The starting design was an antibody Fv set against helices, loops and strands of 6-carboxy-5,6,7,8-tetrahydropterin synthase from Hyphomicrobiales.

Target sequence: MTLEFEVYREFCFEAAHALCDPEHPTGGIYRNLHGHSFRVRVTLRGPRVEGEDWVMDLGKLGRRLALLRETLDHSFLNELDGLGKPTLENLCVFIWRDLEADLPAIFEVGVFRDTCNEGCVLRKR

Starting design: VH: QVQLVQSGAEVKKPGSSVKVSCKASGYTSGHHGTSWVRQAPGQGLEYLGYITEFNGDTNYNEKFKGRVTITADKSTSTAYMELSSLRSEDTAVYYCARPVYLDPKYRGQMVWGQGTMVTVSS VL: DVVMTQSPLSLPVTLGQPASISCRSSQSLLVGNLVNLLNWFQQRPGQSPRRLIYKASKRASGVPDRFSGSGSGTDFTLKISRVEAEDVGVYYCMQTLQQPKTFGQGTKLEIK

Predicted complex (target, then binder):
Amino acid sequence: MTLEFEVYREFCFEAAHALCDPEHPTGGIYRNLHGHSFRVRVTLRGPRVEGEDWVMDLGKLGRRLALLRETLDHSFLNELDGLGKPTLENLCVFIWRDLEADLPAIFEVGVFRDTCNEGCVLRKR
Amino acid sequence: QVQLVQSGAEVKKPGSSVKVSCKASGYTSGHHGTSWVRQAPGQGLEYLGYITEFNGDTNYNEKFKGRVTITADKSTSTAYMELSSLRSEDTAVYYCARPVYLDPKYRGQMVWGQGTMVTVSS
Amino acid sequence: DVVMTQSPLSLPVTLGQPASISCRSSQSLLVGNLVNLLNWFQQRPGQSPRRLIYKASKRASGVPDRFSGSGSGTDFTLKISRVEAEDVGVYYCMQTLQQPKTFGQGTKLEIK
């Protein structure tokens, strides 16, 4: 029997975003400017690595996530490269793309607005 | 390495048009905005507009509305700025630019093209 | 349009001394009580502009720590703690909150 584990780290960030007013054409006028607190969970899945007894060093995972947090925290999400419209779904995809080369065991990314009781989860399979 | 390379200098007559190209390389995401900025000799920077590459949305400075057209070709990673009905006061260096936020090596930088001198004279 | 007003427009400085450039916007640039959409650029003679500061106070990668930005809302400052010969050029602030994006007039920094 091969045991597989899911391991994770979370971080929080605060960011502003806006949705374009569909009745007001592309003129750079932002409406509904919002600041939100976000909670992110990044989950890796796999067996323990031979000789290490872990799926991944969680300290190393935490340091990698700190770099991502620097990009996201206190940002205007509408300005982030590769995000597109600042929806929870797009934020999940953005985070996945940022991490996948460094974290090949990546299995799940969750982005939550706990103050709004809402969230989105992007999962492999 | 993130890089923007622009087309060469141009000399134009009043009333004509110019189209400047800006080819991007080294980017890993298709959701970039390419901005266009000009600088008349001895003067400051003036924003023209931008395009969002993935969907083609544009935004133009009202000062240039009706004269400026910004387009992009995703297959070649090239943005274009066309300015029509040229006047002598349009003589300037024209720049394209893109911000970088994702790559930690270049985070916070704005990559600028080398500039394209457009001279309008009779 | 959001008007960006810089002062001074000309700034002669002795090598090794501090320099300070002010930028004022006609509207607040603070969004969601979280982020100021204010940038600082340097343009050395004969070169394309280079971003020094974004979000009012964050240094772009590769920018020396002698450069710092501060301020919020409508009033912003770029400081150079000790001016070096390579710092000669024109400095611009730019807002990115409202379209069209707009620049200050520029501040020409020169060595005395």

Binder residues are marked heavy or light, and all others belong to the target. Numbering runs sequentially along each chain rather than following an antibody scheme.

In CDR-L1, light Val31, Leu34, Val35 and Leu37 covered a patch formed by target residues Glu14 to Ala16, His74 and Phe76. Light Lys55 hydrogen-bonded to the His74 backbone, and light Thr96 to Glu79. Heavy His31 rested on Gly82 and heavy Tyr101 on Leu80, while heavy Arg107 formed a salt bridge with Glu70. All structures and binding effects here were computed, and none was tested experimentally.

Each candidate was built on and compared with the template, the best design up to that point.

## Candidate 1: heavy F54W

Heavy Phe54, in CDR-H2, had no lasting contact with the target. Changing it to tryptophan was predicted to make a tighter binder, which became the template. The new residue hydrogen-bonded to the Gly82 backbone and lay against Asn90, Val93 and Arg97. The indole probably helped by offering both a broader surface and a hydrogen-bond donor.

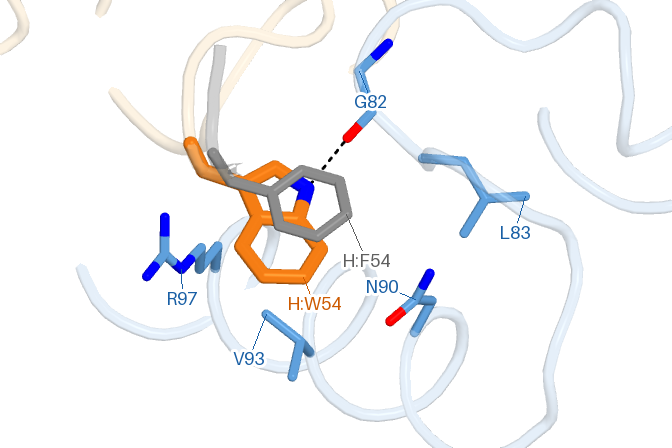
Heavy F54W near Gly82, Asn90, Val93 and Arg97, with the old side chain overlaid in gray, the new one in orange and target residues in blue. Only one of the repeated predictions is pictured each time, with dashes for its possible hydrogen bonds; a bond that most other predictions lack is treated as absent in the text.

## Candidate 2: heavy W54E

Glutamate replaced heavy Trp54, which had spanned Gly82 and the neighboring helix. This candidate was expected to grip less firmly than the template. Heavy Glu54 found no stable partner, and heavy His31 and Thr52 also lost packing. A smaller, charged side chain apparently could not stand in for the ring.

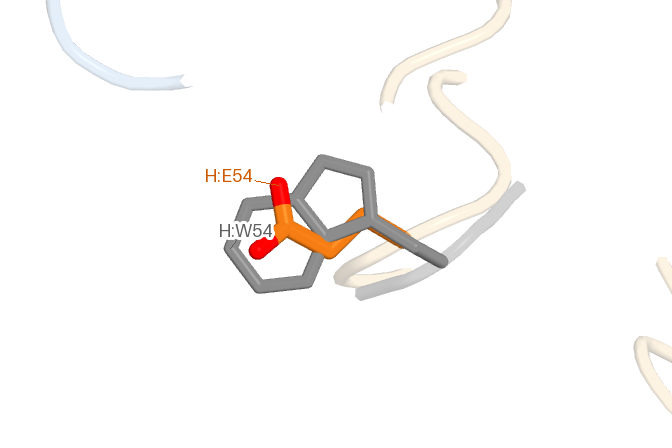
Heavy W54E, overlaid on the new pose, with no target residue close enough to draw.

## Candidate 3: heavy S35K

Heavy Ser35, in CDR-H1, hydrogen-bonded to Asp81. Once it became lysine, the predicted grip was about as tight as before, and the template was kept. Heavy Lys35 formed a salt bridge with Asp81, but light Lys101 lost its own, suggesting that one charge pair had merely replaced another.

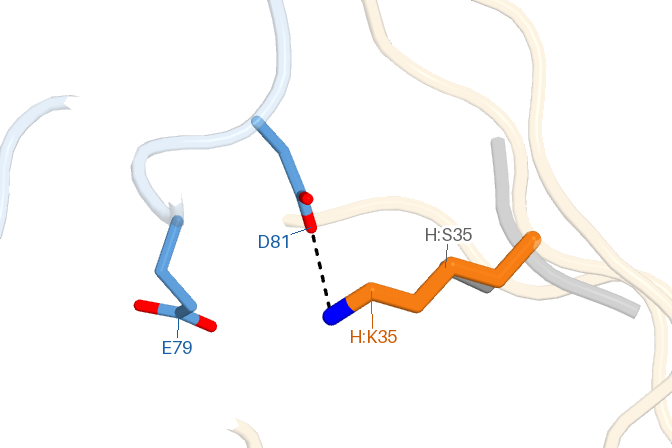
Heavy S35K beside Glu79 and Asp81.

## Candidate 4: light T96Y

Light Thr96, in CDR-L3, packed against Glu79 and hydrogen-bonded to it. Tyrosine here made a looser binder in the model. The ring only grazed Glu79, which engaged light Gln99 and Lys101 instead, while Asp81 lost its bonds to heavy Ser35 and light Lys101. The bulkier residue probably held its hydroxyl in the wrong place for this polar network.

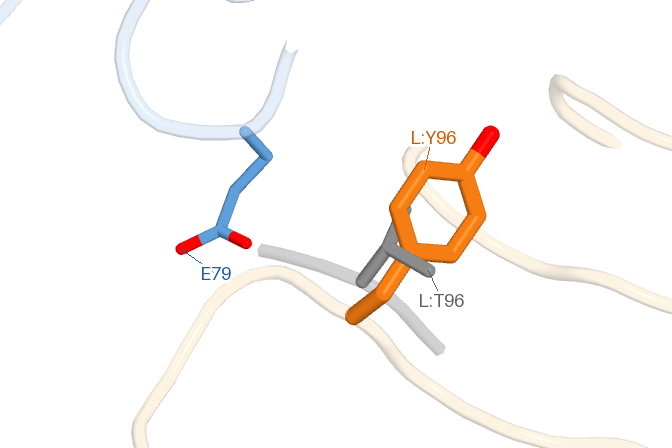
Light T96Y beside Glu79.

## Candidate 5: heavy H31W and light K101N

Heavy His31 lay against Arg97, and light Lys101 paired with Asp81. Changing them to tryptophan and asparagine yielded a weaker predicted grip. Heavy Trp31 contacted Gly82 and Arg97, but light Asn101 held nothing consistently, and the pose shifted. Losing the salt bridge may have outweighed the added packing, although neither change was tested alone.

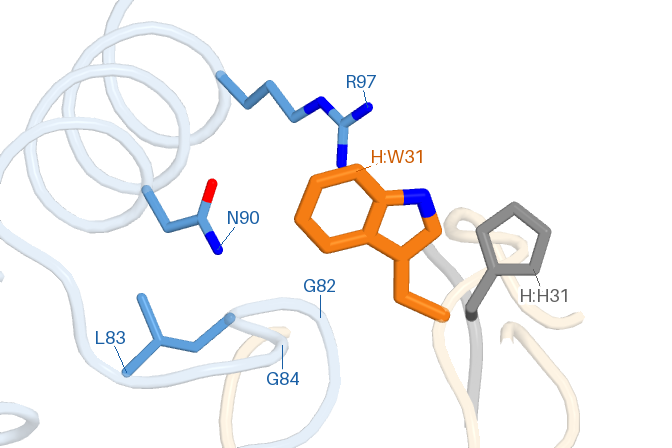
Heavy H31W, overlaid on the new pose, near Gly82, Asn90 and Arg97.

## Candidate 6: heavy Y101R

Heavy Tyr101, in CDR-H3, packed against Thr71, Leu80 and Phe94 and hydrogen-bonded to Thr71 and the Asp81 backbone. With arginine in its place, the binder was expected to hold more loosely. Heavy Arg101 kept the Asp81 bond and Phe94 contact but lost Thr71 and Leu80. This partly hydrophobic site seemed to prefer a ring to a flexible, charged chain.

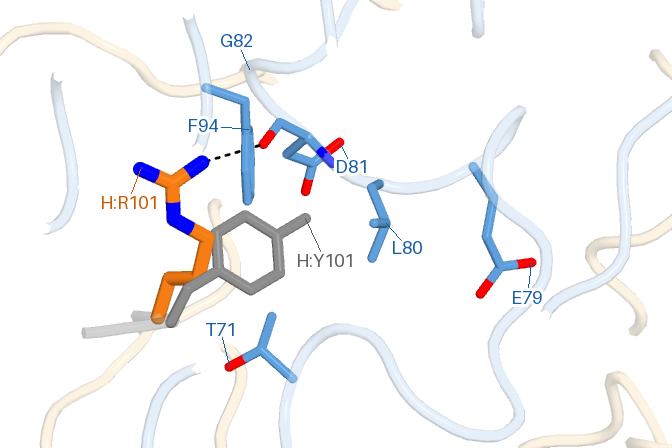
Heavy Y101R among Thr71, Leu80, Asp81 and Phe94.

## Candidate 7: heavy W54F and light L34F

Phenylalanine replaced both heavy Trp54, which touched Gly82 and the adjacent helix, and light Leu34, which covered Glu14 to Ala16 and His74. The pair made predicted binding neither tighter nor looser, so the template stayed. Heavy Phe54 packed against Leu83, Asn90 and Val93 without the Gly82 bond, and light Phe34 kept the old contacts except Glu14. Given candidate 1, the light change may have offset the heavy one, but the contacts did not show how.

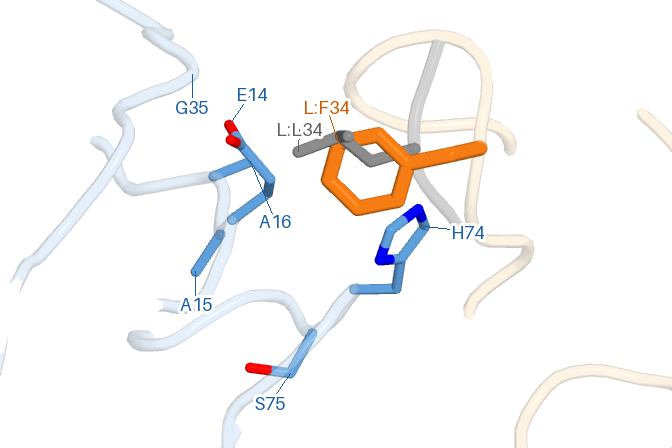
Light L34F near Glu14, Ala15, Ala16 and His74.

## Candidate 8: heavy Y101T

Threonine replaced heavy Tyr101, the ring seated against Thr71, Leu80 and Phe94. The resulting binder was computed to grip less firmly. Heavy Thr101 contacted only Asp81, and the pose shifted. As with arginine, keeping the bond to the Asp81 backbone seemed insufficient without the aromatic packing.

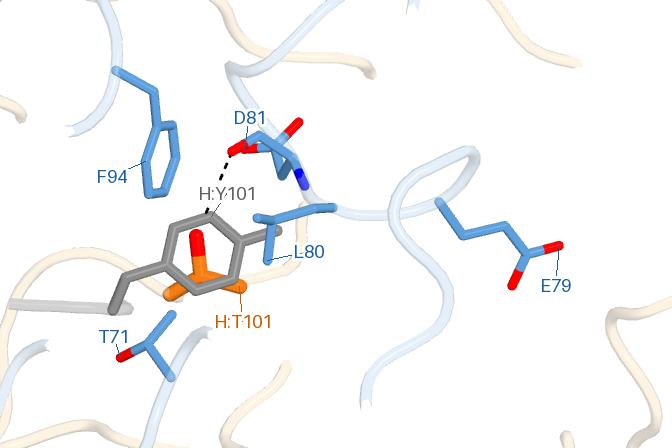
Heavy Y101T among Thr71, Leu80, Asp81 and Phe94.

## Candidate 9: heavy N55E

Heavy Asn55, in CDR-H2, only brushed Asn90. Once it became glutamate, the modeled grip was looser than the template's. Heavy Glu55 scarcely reached Lys85, and contacts rearranged elsewhere, with losses at heavy Gly30, Ser35 and Thr52 alongside gains at other positions. The local contacts did not explain the decline.

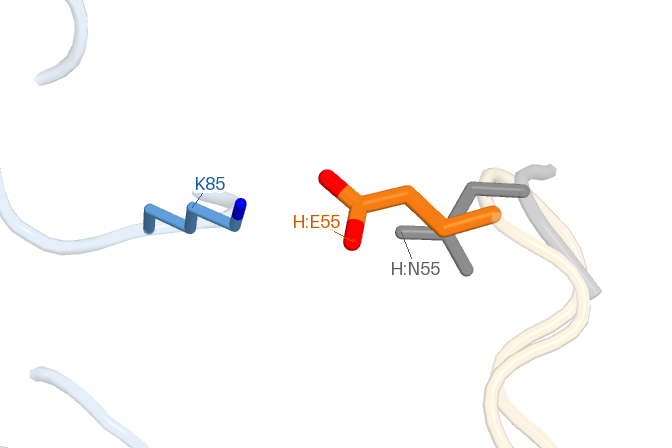
Heavy N55E, overlaid on the new pose, near Lys85.

## Candidate 10: light G32L

Light Gly32, in CDR-L1, made no persistent target contact. Leucine here was predicted to make a far tighter binder, and this candidate became the template. Light Leu32 settled against target residues Leu33 and His34, while heavy Trp54 gained a hydrogen bond to the Leu83 backbone. The leucine probably extended the loop's nonpolar patch onto a strand that glycine could not reach.

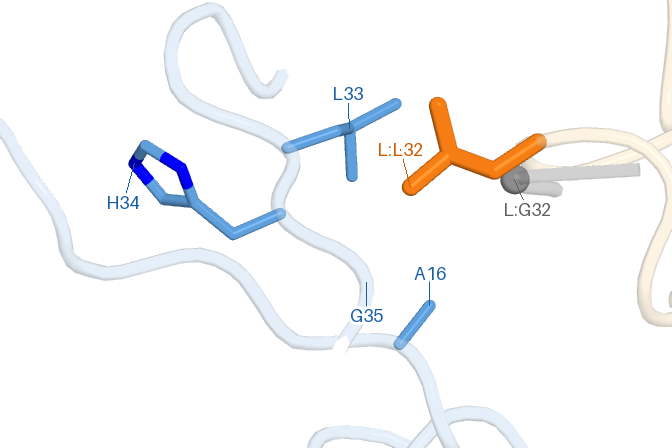
Light G32L beside target residues Ala16, Leu33, His34 and Gly35.

## Candidate 11: heavy Y101D and light T96V

Heavy Tyr101, which contacted Thr71, Leu80, Asp81 and Phe94, became aspartate, and light Thr96, bonded to Glu79, became valine. Together they yielded a far weaker predicted grip. Heavy Asp101 hardly met Thr71, light Val96 only skimmed Glu79, and Asp81 lost heavy-chain partners. Removing a ring and a hydroxyl while adding negative charge near an acidic stretch offered a plausible explanation, though the share of each change was unknown.

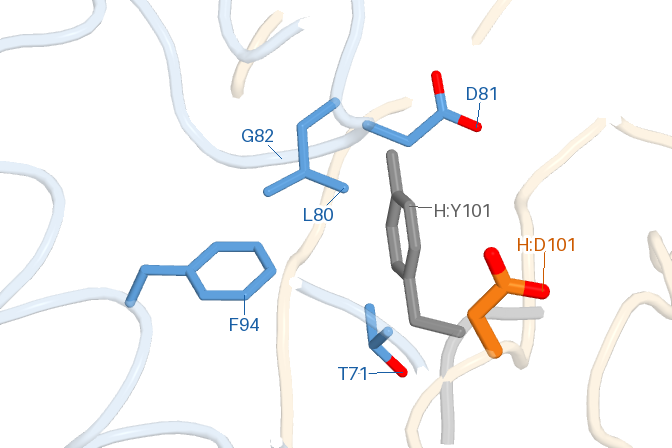
Heavy Y101D among Thr71, Leu80, Asp81 and Phe94.

## Candidate 12: heavy P99L

Heavy Pro99, in CDR-H3, made only glancing contact with Asp81. After the change to leucine, the binder was expected to hold about as tightly as the template, which was retained. Heavy Leu99 merely brushed Glu79, so its extra nonpolar bulk apparently found little to bury.

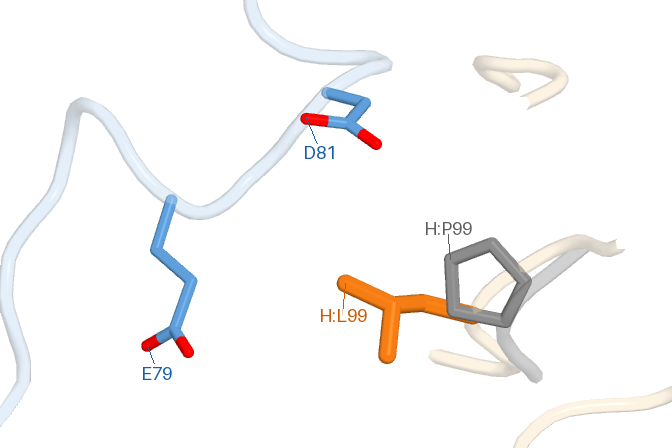
Heavy P99L near Glu79 and Asp81.

## Candidate 13: heavy L102G and light K101R

Heavy Leu102 lay against Leu68, Thr71 and Asp98, and light Lys101 formed a salt bridge with Asp81. Changing them to glycine and arginine made a tighter binder in the model, and both were carried into the template. Heavy Gly102 had only faint contacts, whereas light Arg101 kept the salt bridge and added a hydrogen bond to the Glu79 backbone. Arginine's extra donors may have helped, and glycine may have let CDR-H3 settle, but neither effect was isolated.

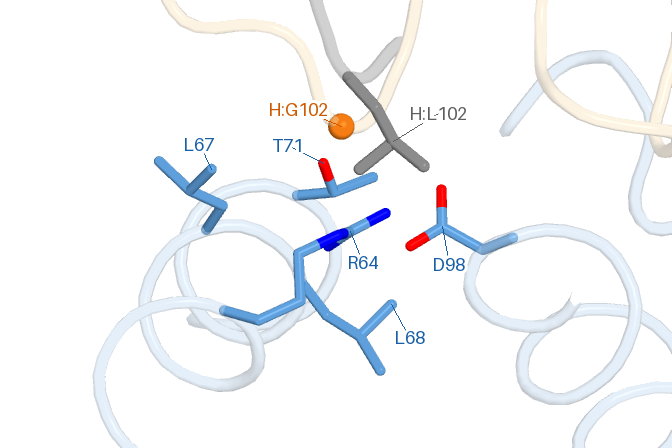
Heavy L102G near Arg64, Leu67, Leu68, Thr71 and Asp98.

## Candidate 14: heavy G102E and light P100V

Heavy Gly102, which skimmed Arg64, Leu67, Thr71 and Asp98, became glutamate, and light Pro100, which had no regular target partner, became valine. This candidate was predicted to grip less firmly and was set aside. Heavy Glu102 only grazed Asp98, light Val100 remained unengaged, and heavy Tyr101 lost its packing against Leu80. Either repulsion from Asp98 or a reshaping of CDR-L3 without its proline could have been responsible.

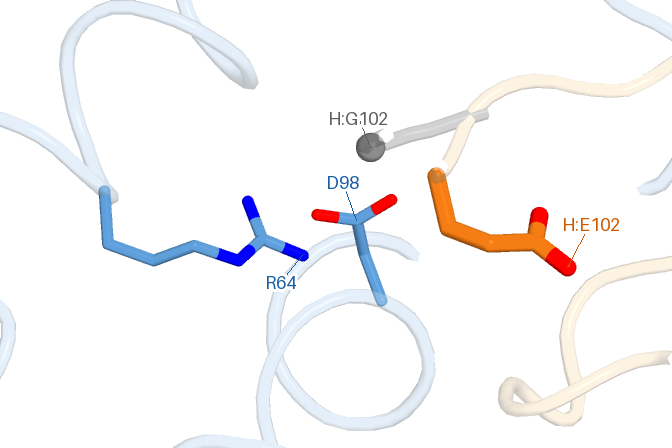
Heavy G102E near Arg64 and Asp98.

## What the predictions favored

Candidate 13 was the best design overall and was predicted to bind far more tightly than the start. It carried heavy F54W and L102G with light G32L and K101R.

Final design: VH: QVQLVQSGAEVKKPGSSVKVSCKASGYTSGHHGTSWVRQAPGQGLEYLGYITEWNGDTNYNEKFKGRVTITADKSTSTAYMELSSLRSEDTAVYYCARPVYGDPKYRGQMVWGQGTMVTVSS VL: DVVMTQSPLSLPVTLGQPASISCRSSQSLLVLNLVNLLNWFQQRPGQSPRRLIYKASKRASGVPDRFSGSGSGTDFTLKISRVEAEDVGVYYCMQTLQQPRTFGQGTKLEIK

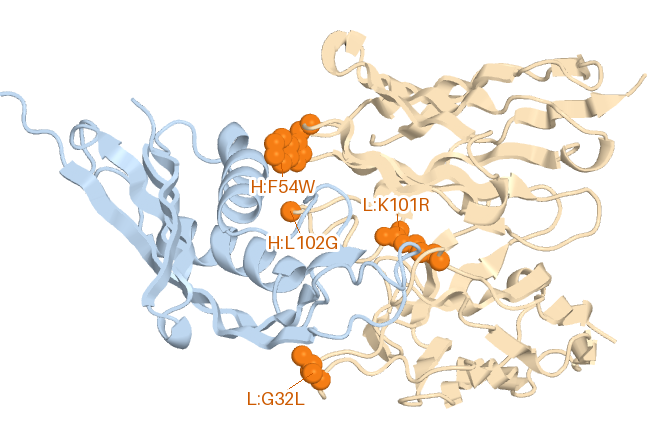
The final complex, with the target in pale blue, the binder in pale orange and side chains that differ from the start as orange spheres.

The predictions favored two aromatic anchors: tryptophan at heavy 54, between Gly82 and the helix bearing Asn90 and Val93, and tyrosine at heavy 101, against Thr71, Leu80 and Phe94. They also favored a nonpolar CDR-L1 surface around His74 and Phe76, extended by light Leu32 onto the target's Leu33 and His34.

The acidic Glu79 and Asp81 were best served by a small hydroxyl side chain at light 96 and a positive charge at light 101. Arginine there was favored together with glycine at heavy 102, so that evidence applied only to the pair.

Another positive charge at heavy 35 or more bulk at heavy 99 brought no predicted gain. The models argued against removing either aromatic anchor, placing a large ring at light 96, or adding acidic residues to the heavy-chain loops. Every candidate with a new acid at heavy 54, 55, 101 or 102 fared worse, although the last two also carried a second change.